# Fitting a nanobody to NosA

A binder must pay for every polar group it takes out of water while fitting its nonpolar side chains closely to its partner. This site on NosA, a type III export apparatus protein from Vibrionaceae, poses both problems: it is largely helical and mixes hydrophobic, polar and charged residues. All structures and binding effects here are computed and would need experimental confirmation.

Target: MLDQMMKSLAVTLGVEDFIASNNGSYDIEVDQMSLTIRKQSSWLVWETVLPFQFEQHLNYQQEQALKHCMQLSLKTLRNAQSTLTVDHNNQLMVQGKMSMVNAAQEEFYSQLSQHVNLVAQFSDLLEHQSVNHSVNHRVWIP

Starting nanobody: QVQLVESGGGLVQAEGSLRLSCLVSGDFDIDDPMGWYRQAPGKQREFVARIYGEGYEYYADSVRGRFTISKDNSKKTLYLQMGSLQPEDTAVYYCRLMALLSYWGQGTQVTVSS

Computed backbone of the complex, before any changes:
Amino acid sequence: MLDQMMKSLAVTLGVEDFIASNNGSYDIEVDQMSLTIRKQSSWLVWETVLPFQFEQHLNYQQEQALKHCMQLSLKTLRNAQSTLTVDHNNQLMVQGKMSMVNAAQEEFYSQLSQHVNLVAQFSDLLEHQSVNHSVNHRVWIP
Amino acid sequence: QVQLVESGGGLVQAEGSLRLSCLVSGDFDIDDPMGWYRQAPGKQREFVARIYGEGYEYYADSVRGRFTISKDNSKKTLYLQMGSLQPEDTAVYYCRLMALLSYWGQGTQVTVSS
Repeated sequence: MLDQMMKSLAVTLGVEDFIASNNGSYDIEVDQMSLTIRKQSSWLVWETVLPFQFEQHLNYQQEQALKHCMQLSLKTLRNAQSTLTVDHNNQLMVQGKMSMVNAAQEEFYSQLSQHVNLVAQFSDLLEHQSVNHSVNHRVWIP
Repeated sequence: QVQLVESGGGLVQAEGSLRLSCLVSGDFDIDDPMGWYRQAPGKQREFVARIYGEGYEYYADSVRGRFTISKDNSKKTLYLQMGSLQPEDTAVYYCRLMALLSYWGQGTQVTVSS
């Protein structure tokens, strides 16, 4: 089922078929963003590692960047199946999942699209200063 | 199914200003991130500015403070206000609608003369 969904995804993206690793997972790159997609029990799981390594001590800028990422994660809970977490190498990452039961290709595409857009914004927060000019604006992000 | 058409490019003197527009048509999510990119002759396409839902804006260091990205959801139009233009800003400017399958415009030429 994952293999069929990945084949359909390649057609939608207009690229050559994706090749699974020996363990059946897929490591793909979309717009310079790494994505690992795998089956885990009855779940499809996808993940991207962010450019933030946890160390014994975080400086002020690192703490503020992380805080803003958590605030962004809260804003997206209602629509995205992707959430901020930490991998076993103490790297910040975004992981999402969906049930394979009655899984729809359109929902798979939609969730992956939301995932890559969320990863892009987290990456911007971690690497760049943001400026908000909306009249309904809120958080200043240093 | 989505089309982006840039306009507003042209020739301008150094220290001048220019406003680029990108009209988006078709079925798309108004909250999807959008951005501007540019490519000078012989160079790789580079990021200029990006705008996310709720109005968060991010800029390349080379344009921060000089360029302003904005959008008008009612007109389905993305803007780039460029000020204090320098010859090194000369490039083809591309509009992007970000998704798993990103959409790009055809580009509009900006030329800054000294």

Numbering is sequential along each chain, and residues are the binder's unless labelled as the target's. Each trial mutates the parent, the best design so far; mutations carry forward only if they improve on it.

## Trial 1

Do Tyr52 to Thr, Glu54 to Gln and Gly55 to Gln strengthen binding?

Result: No, predicted binding weakens greatly. No reliable pose emerges. Of these CDR2 residues, Tyr52 does most, packing against and hydrogen bonding with target Ala120, Gln121 and Asp124. Threonine probably lacks the reach.

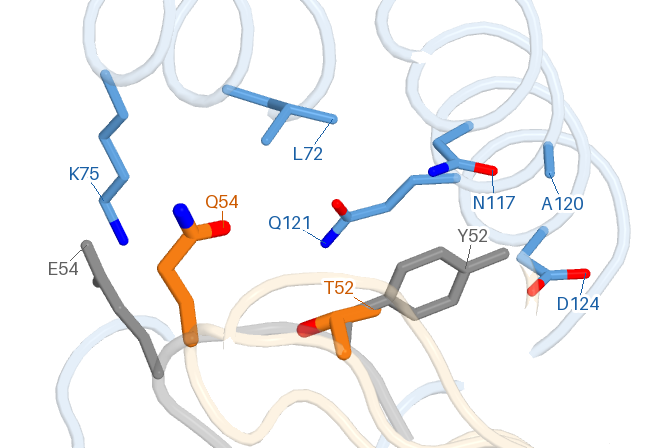
Tyr52 to Thr and Glu54 to Gln overlaid on the parent's pose near target Lys75 and Asp124, with old side chains gray, new ones orange and target residues blue. Only one of the repeated predictions is pictured each time, with dashes for its possible hydrogen bonds; the text follows the consensus of the predictions, so the two can differ.

## Trial 2

Would Glu57 to Leu, Leu100 to Val and Ser102 to Lys be a step backward?

Result: Yes, a large one in the model. The placement becomes uncertain. In the parent, Glu57 hydrogen bonds to target His133, and CDR3's Leu100 occupies a hydrophobic patch including target Leu13, Val30, Tyr109, Leu112 and Val116. Shorter valine may underfill it.

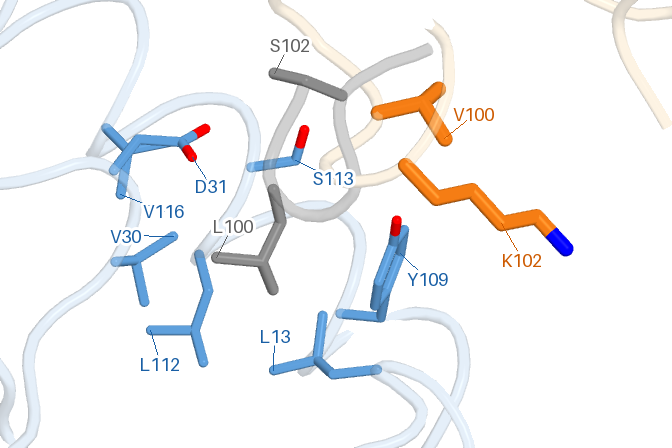
Leu100 to Val and Ser102 to Lys overlaid on the parent's pose near target Val30 and Asp31.

## Trial 3

Are Arg50 to Tyr, Tyr56 to Met and Leu100 to Met harmful or helpful?

Result: Very harmful, the prediction suggests. No pose is trustworthy. Neutral tyrosine cannot reproduce the salt bridge from CDR2's Arg50 to target Asp124, and methionine lacks Tyr56's hydroxyl for hydrogen bonding to target Lys75.

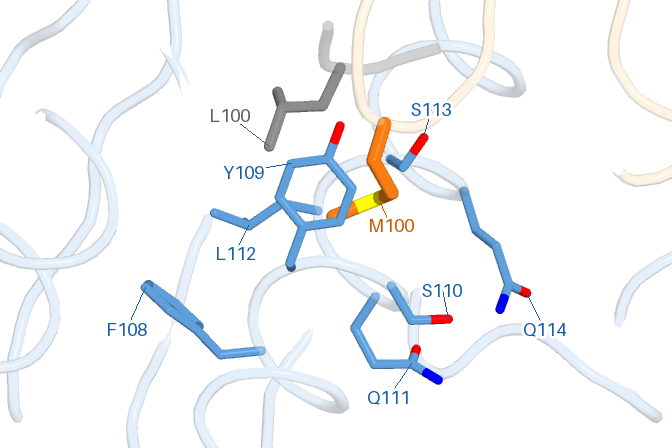
Leu100 to Met overlaid on the parent's pose near target Tyr109 and Leu112.

## Trial 4

With Glu54 to Lys and Ser102 to Asp, does the binder hold on differently?

Result: Yes, its predicted hold is far weaker. Its position is unresolved. The original residues only graze target Lys75 and Asp31, respectively, but each replacement would bring like charges together, suggesting repulsion.

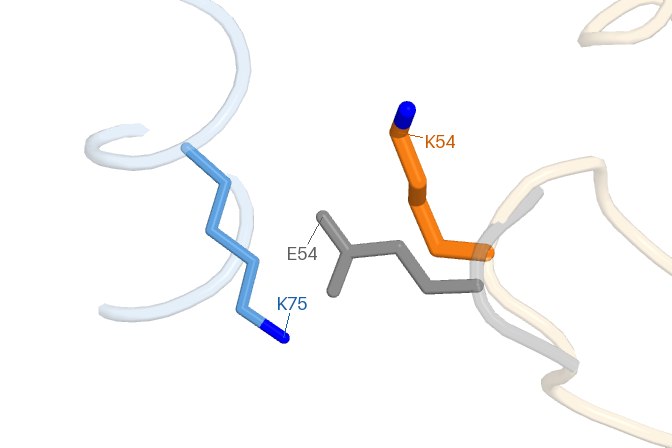
Glu54 to Lys overlaid on the parent's pose near target Lys75.

## Trial 5

Do Glu54 to Tyr and Met98 to His give tighter, looser or unchanged binding?

Result: Much looser, as modelled. In a shifted pose, Tyr54 packs against target Leu72, Lys75 and Thr76. Position 98 in CDR3 loses its backbone hydrogen bond to target Asn117, while Asp32 gains a bond there. These exchanges do not explain so large a drop.

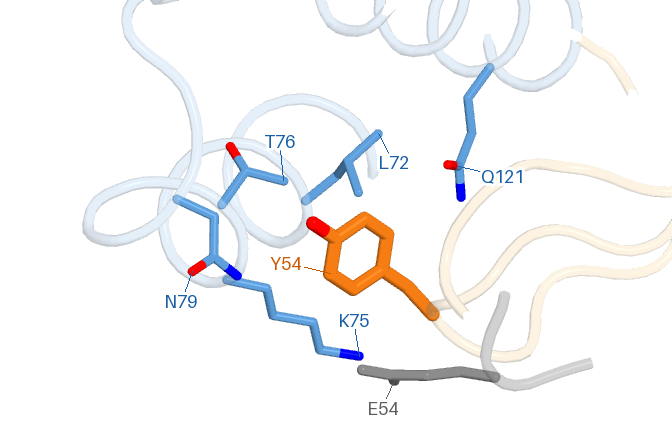
Glu54 to Tyr near target Leu72, Lys75 and Thr76.

## Trial 6

True or false: Gly55 to Ser with Ser102 to Phe loosens binding?

Result: True, predicted binding is looser. Position 55 still has no steady contact. Phe102 reaches target Leu9, Thr12, Leu13 and Tyr109, but the binder shifts, losing hydrogen bonds to target Lys75 and Asn117. The added packing may not repay that loss.

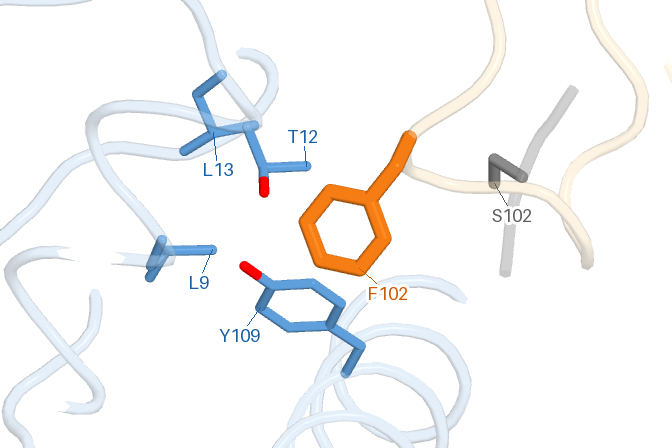
Ser102 to Phe near target Leu13 and Tyr109, with the parent overlaid on the new pose.

## Trial 7

Do Arg50 to Tyr, Tyr59 to Thr and Arg96 to Val bring stronger binding?

Result: No, computed binding is far weaker. No dependable pose remains. Tyr59 only brushes the target, so the likelier cause is removing the salt bridges from Arg50 to target Asp124 and from CDR3's Arg96 to target Asp31.

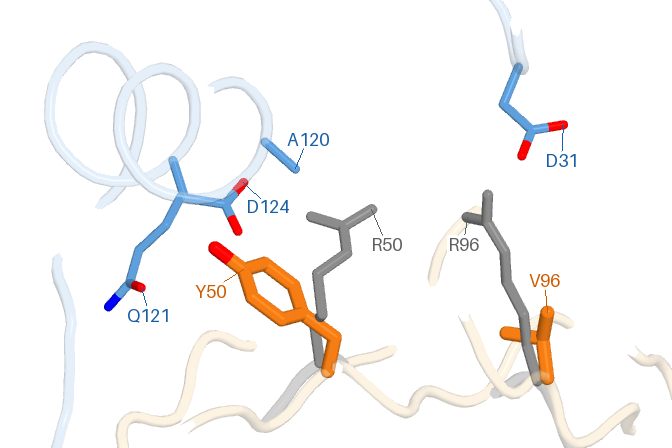
Arg50 to Tyr and Arg96 to Val overlaid on the parent's pose near target Asp124 and Asp31.

## Trial 8

Would Tyr56 to Glu, Leu100 to Phe and Ser102 to Tyr set the binder back?

Result: Yes, predicted binding worsens sharply. The pose shifts and position 56 loses its contacts. Tyr102 hydrogen bonds to the backbone of target Glu29 and Val30, but Phe100 misses target Leu13, Val30 and Val116, perhaps because a flat ring fits differently from branched leucine.

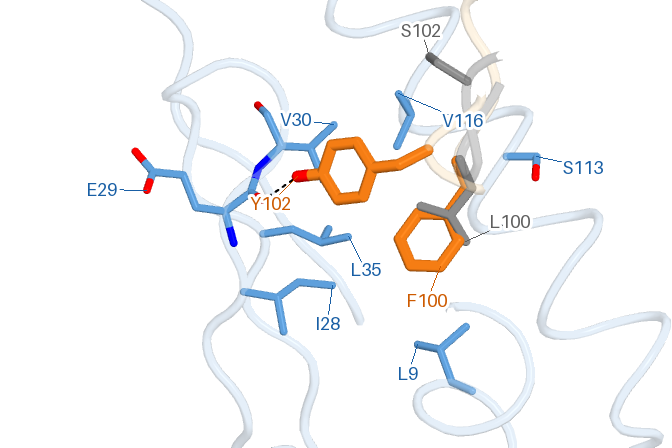
Leu100 to Phe and Ser102 to Tyr near target Leu9, Glu29 and Val30.

## Trial 9

Do Pro33 to Leu and Ser102 to Gly hurt or help?

Result: They hurt badly in the model. CDR1's Pro33 rests against target Asn117, which leucine only skims. Gly102 gains a backbone hydrogen bond to target Asp31, but the shifted binder loses bonds to target Lys75 and Asn117. Both mutations could make their loops floppier.

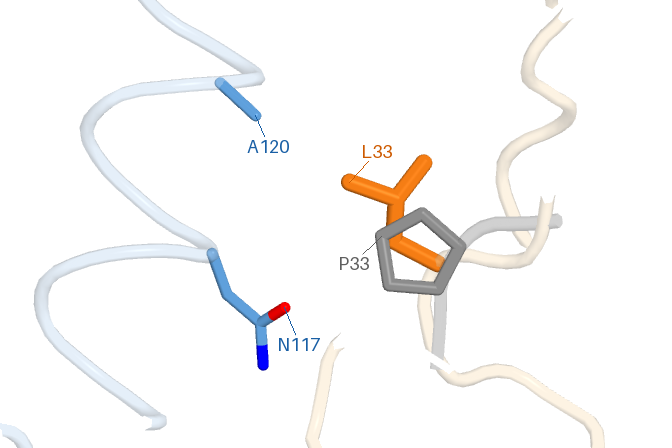
Pro33 to Leu near target Asn117 and Ala120.

## Trial 10

Do Arg96 to Tyr and Leu100 to Ser change the binder's grip?

Result: Yes, the expected grip is much weaker. The model finds no convincing placement. Tyrosine cannot offer target Asp31 a positive charge, and small, polar serine should cover the hydrophobic patch poorly.

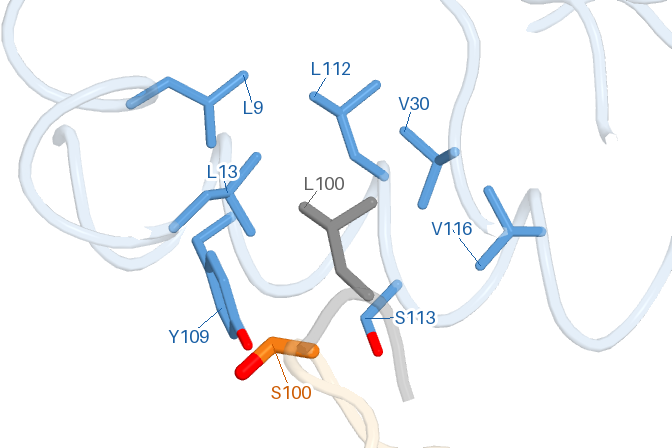
Leu100 to Ser overlaid on the parent's pose near target Leu13, Val30 and Val116.

## Trial 11

What is the verdict on Arg50 to Asp with Leu101 to Ile: tighter, looser or the same?

Result: Far looser, by prediction. The binder adopts a different pose, with Ile101 against target Leu13 and no lasting contact from Asp50. The charge reversal plausibly turns attraction to target Asp124 into repulsion.

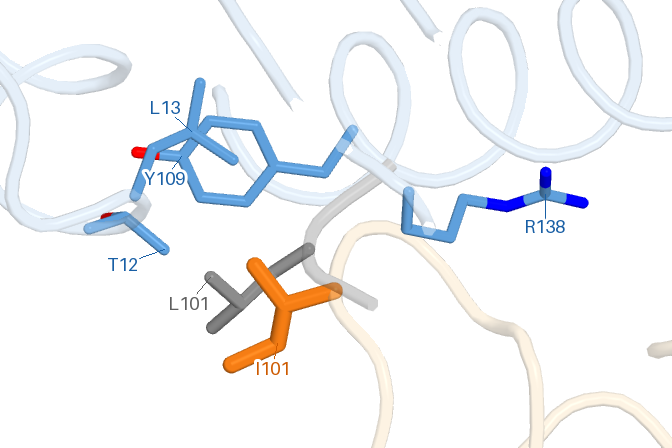
Leu101 to Ile near target Leu13 and Tyr109.

## Trial 12

True or false: Glu54 to Asp with Ala99 to Pro binds less tightly than the parent?

Result: False; it is predicted to bind more tightly. Where glutamate only grazes the target, Asp54 forms a salt bridge with target Lys75 and a hydrogen bond with target Gln121. The shorter side chain may place its charge better. Pro99 makes little contact but could stiffen CDR3, so credit cannot be divided.

The pose shifts: Asp32 replaces Met98 in bonding to target Asn117, and Tyr56 leaves target Lys75 to pack against target Gln121 and Leu125. This design becomes the parent.

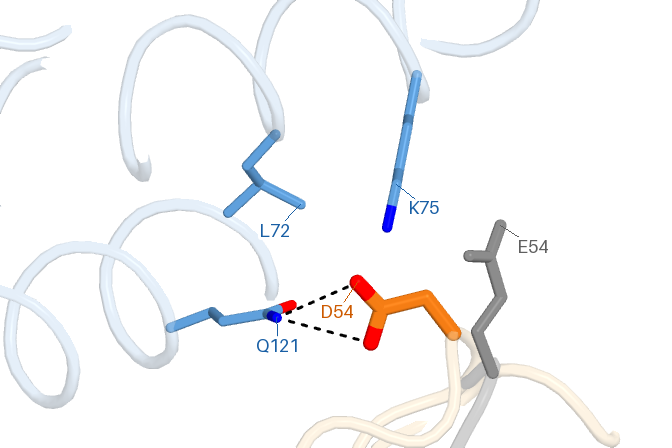
Glu54 to Asp near target Lys75 and Gln121.

## Trial 13

Do Asp32 to Glu, Arg96 to Lys and Leu100 to Tyr tighten binding?

Result: No, modelled binding weakens drastically. No credible pose appears. Both charges are preserved, but lysine may pair with target Asp31 less well than arginine, and tyrosine brings bulk and a hydroxyl to the hydrophobic patch.

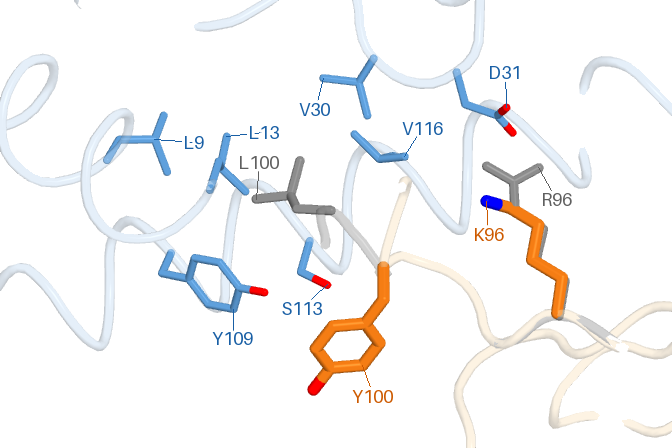
Leu100 to Tyr and Arg96 to Lys overlaid on the parent's pose near target Val30 and Asp31.

## Trial 14

Would Pro33 to Gln, Leu100 to Phe and Leu101 to Ile be a step backward?

Result: Yes, a large predicted one. Phe100 covers the patch this time, but position 101 loses its packing against target Leu13. Gln33 only grazes target Asn117, and Asp32's hydrogen bond there disappears. These losses may outweigh the ring's coverage.

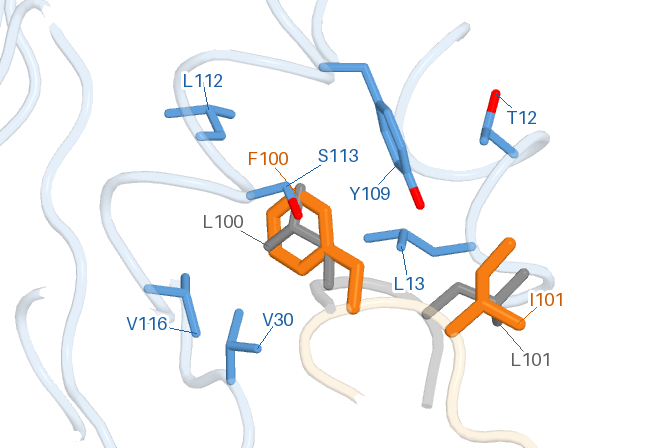
Leu100 to Phe and Leu101 to Ile near target Leu13, Val30 and Tyr109.

## Trial 15

Are Tyr52 to Thr, Tyr59 to Arg and Leu101 to Pro harmful or helpful?

Result: Severely harmful, as computed. The binder docks differently. Thr52 meets target Asn117 without tyrosine's hydrogen bonds, Pro101 leaves target Leu13, and position 59 stays unengaged. As in trial 1, threonine seems a poor substitute for the ring.

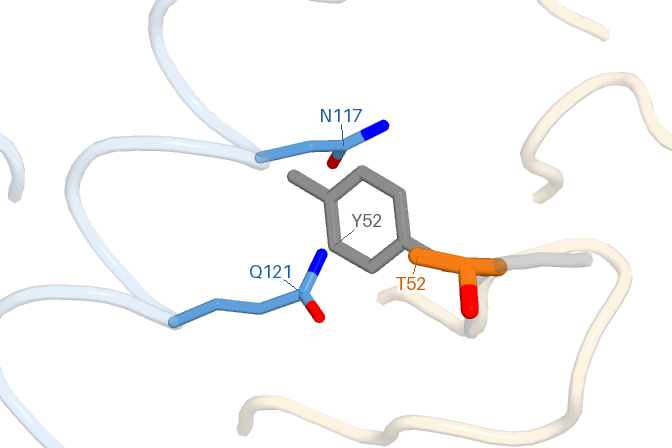
Tyr52 to Thr near target Asn117 and Gln121, with the parent overlaid on the new pose.

## Trial 16

With Pro33 to Ala, Tyr56 to Ile and Tyr58 to Phe, does the hold change?

Result: Yes, the predicted hold weakens. Ala33 trades packing for a backbone hydrogen bond to target Asn117, and Phe58 extends its packing from target Asp124 to Leu125 and beyond. Ile56, however, can neither hydrogen bond to target Gln121 nor retain tyrosine's packing there, a possible cost.

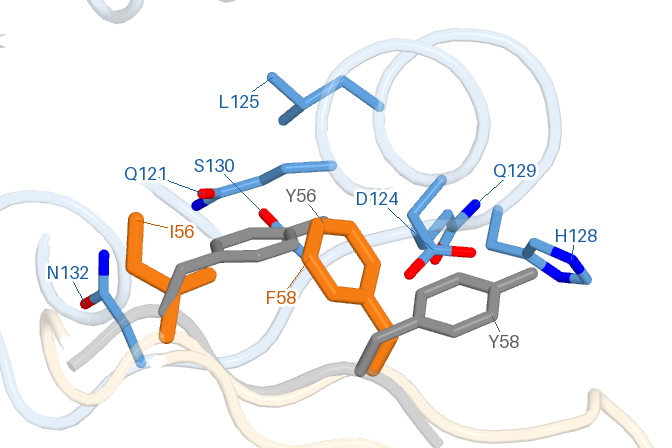
Tyr58 to Phe and Tyr56 to Ile near target Gln121, Asp124 and Leu125.

## Trial 17

Tighter, looser or the same with Asp54 to Asn and Tyr56 to Phe?

Result: Much looser, the model indicates. In a shifted pose, Phe56 preserves the ring's packing and Asn54 still hydrogen bonds to target Gln121. The salt bridge to target Lys75 is gone, suggesting that the charge matters.

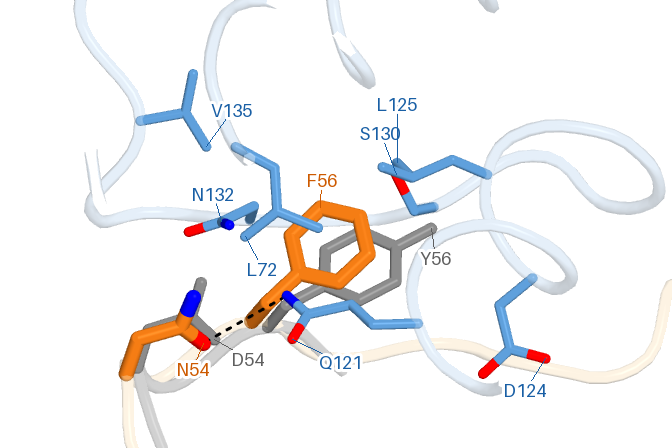
Tyr56 to Phe and Asp54 to Asn near target Gln121 and Leu125.

## Trial 18

True or false: Asp32 to Glu, Tyr56 to Glu and Tyr58 to Phe weaken binding?

Result: False; predicted binding is tighter. Glu32 keeps the hydrogen bond to target Asn117, Glu56 exchanges packing for a hydrogen bond to target Gln121, and Phe58 adds packing against target Leu125 and His128. All three also appear in losing variants, so their value probably depends on context. They are carried forward.

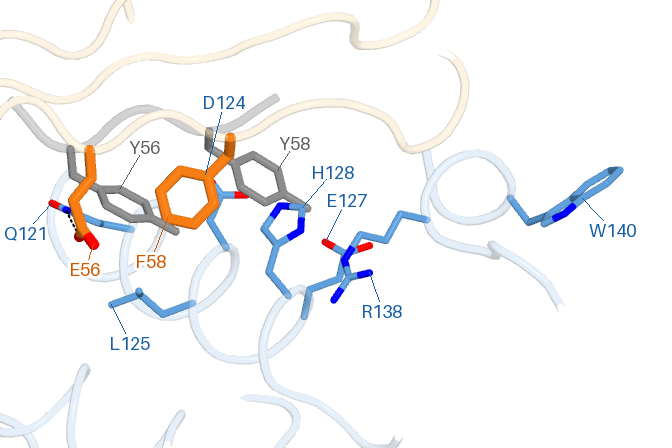
Tyr58 to Phe and Tyr56 to Glu near target Gln121, Leu125 and His128.

## What NosA wants from a binder

The best design combines trials 12 and 18, with a confidently modelled interface and better predicted binding than the start.

Final nanobody: QVQLVESGGGLVQAEGSLRLSCLVSGDFDIDEPMGWYRQAPGKQREFVARIYGDGEEFYADSVRGRFTISKDNSKKTLYLQMGSLQPEDTAVYYCRLMPLLSYWGQGTQVTVSS

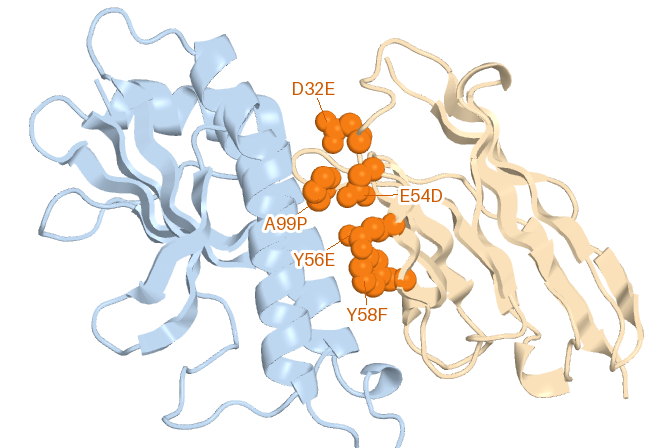
The final complex, with the target pale blue, the binder pale orange and side chains that differ from the start as orange spheres.

No mutation is tested alone, so individual preferences are inferences. The predictions favor three charge pairs: Arg50 with target Asp124, Arg96 with target Asp31 and Asp54 with target Lys75. They favor leucines at 100 and 101 on the hydrophobic patch, Tyr52 against target Ala120, Gln121 and Asp124, and Phe58 against target Leu125 and His128. Around target Asn117 and Gln121, they favor hydrogen bond acceptors at 32 and 56 and compact prolines at 33 and 99.

They argue against neutralizing or reversing the paired charges, shrinking Tyr52, replacing Leu100, and gaining local packing at the expense of polar contacts elsewhere.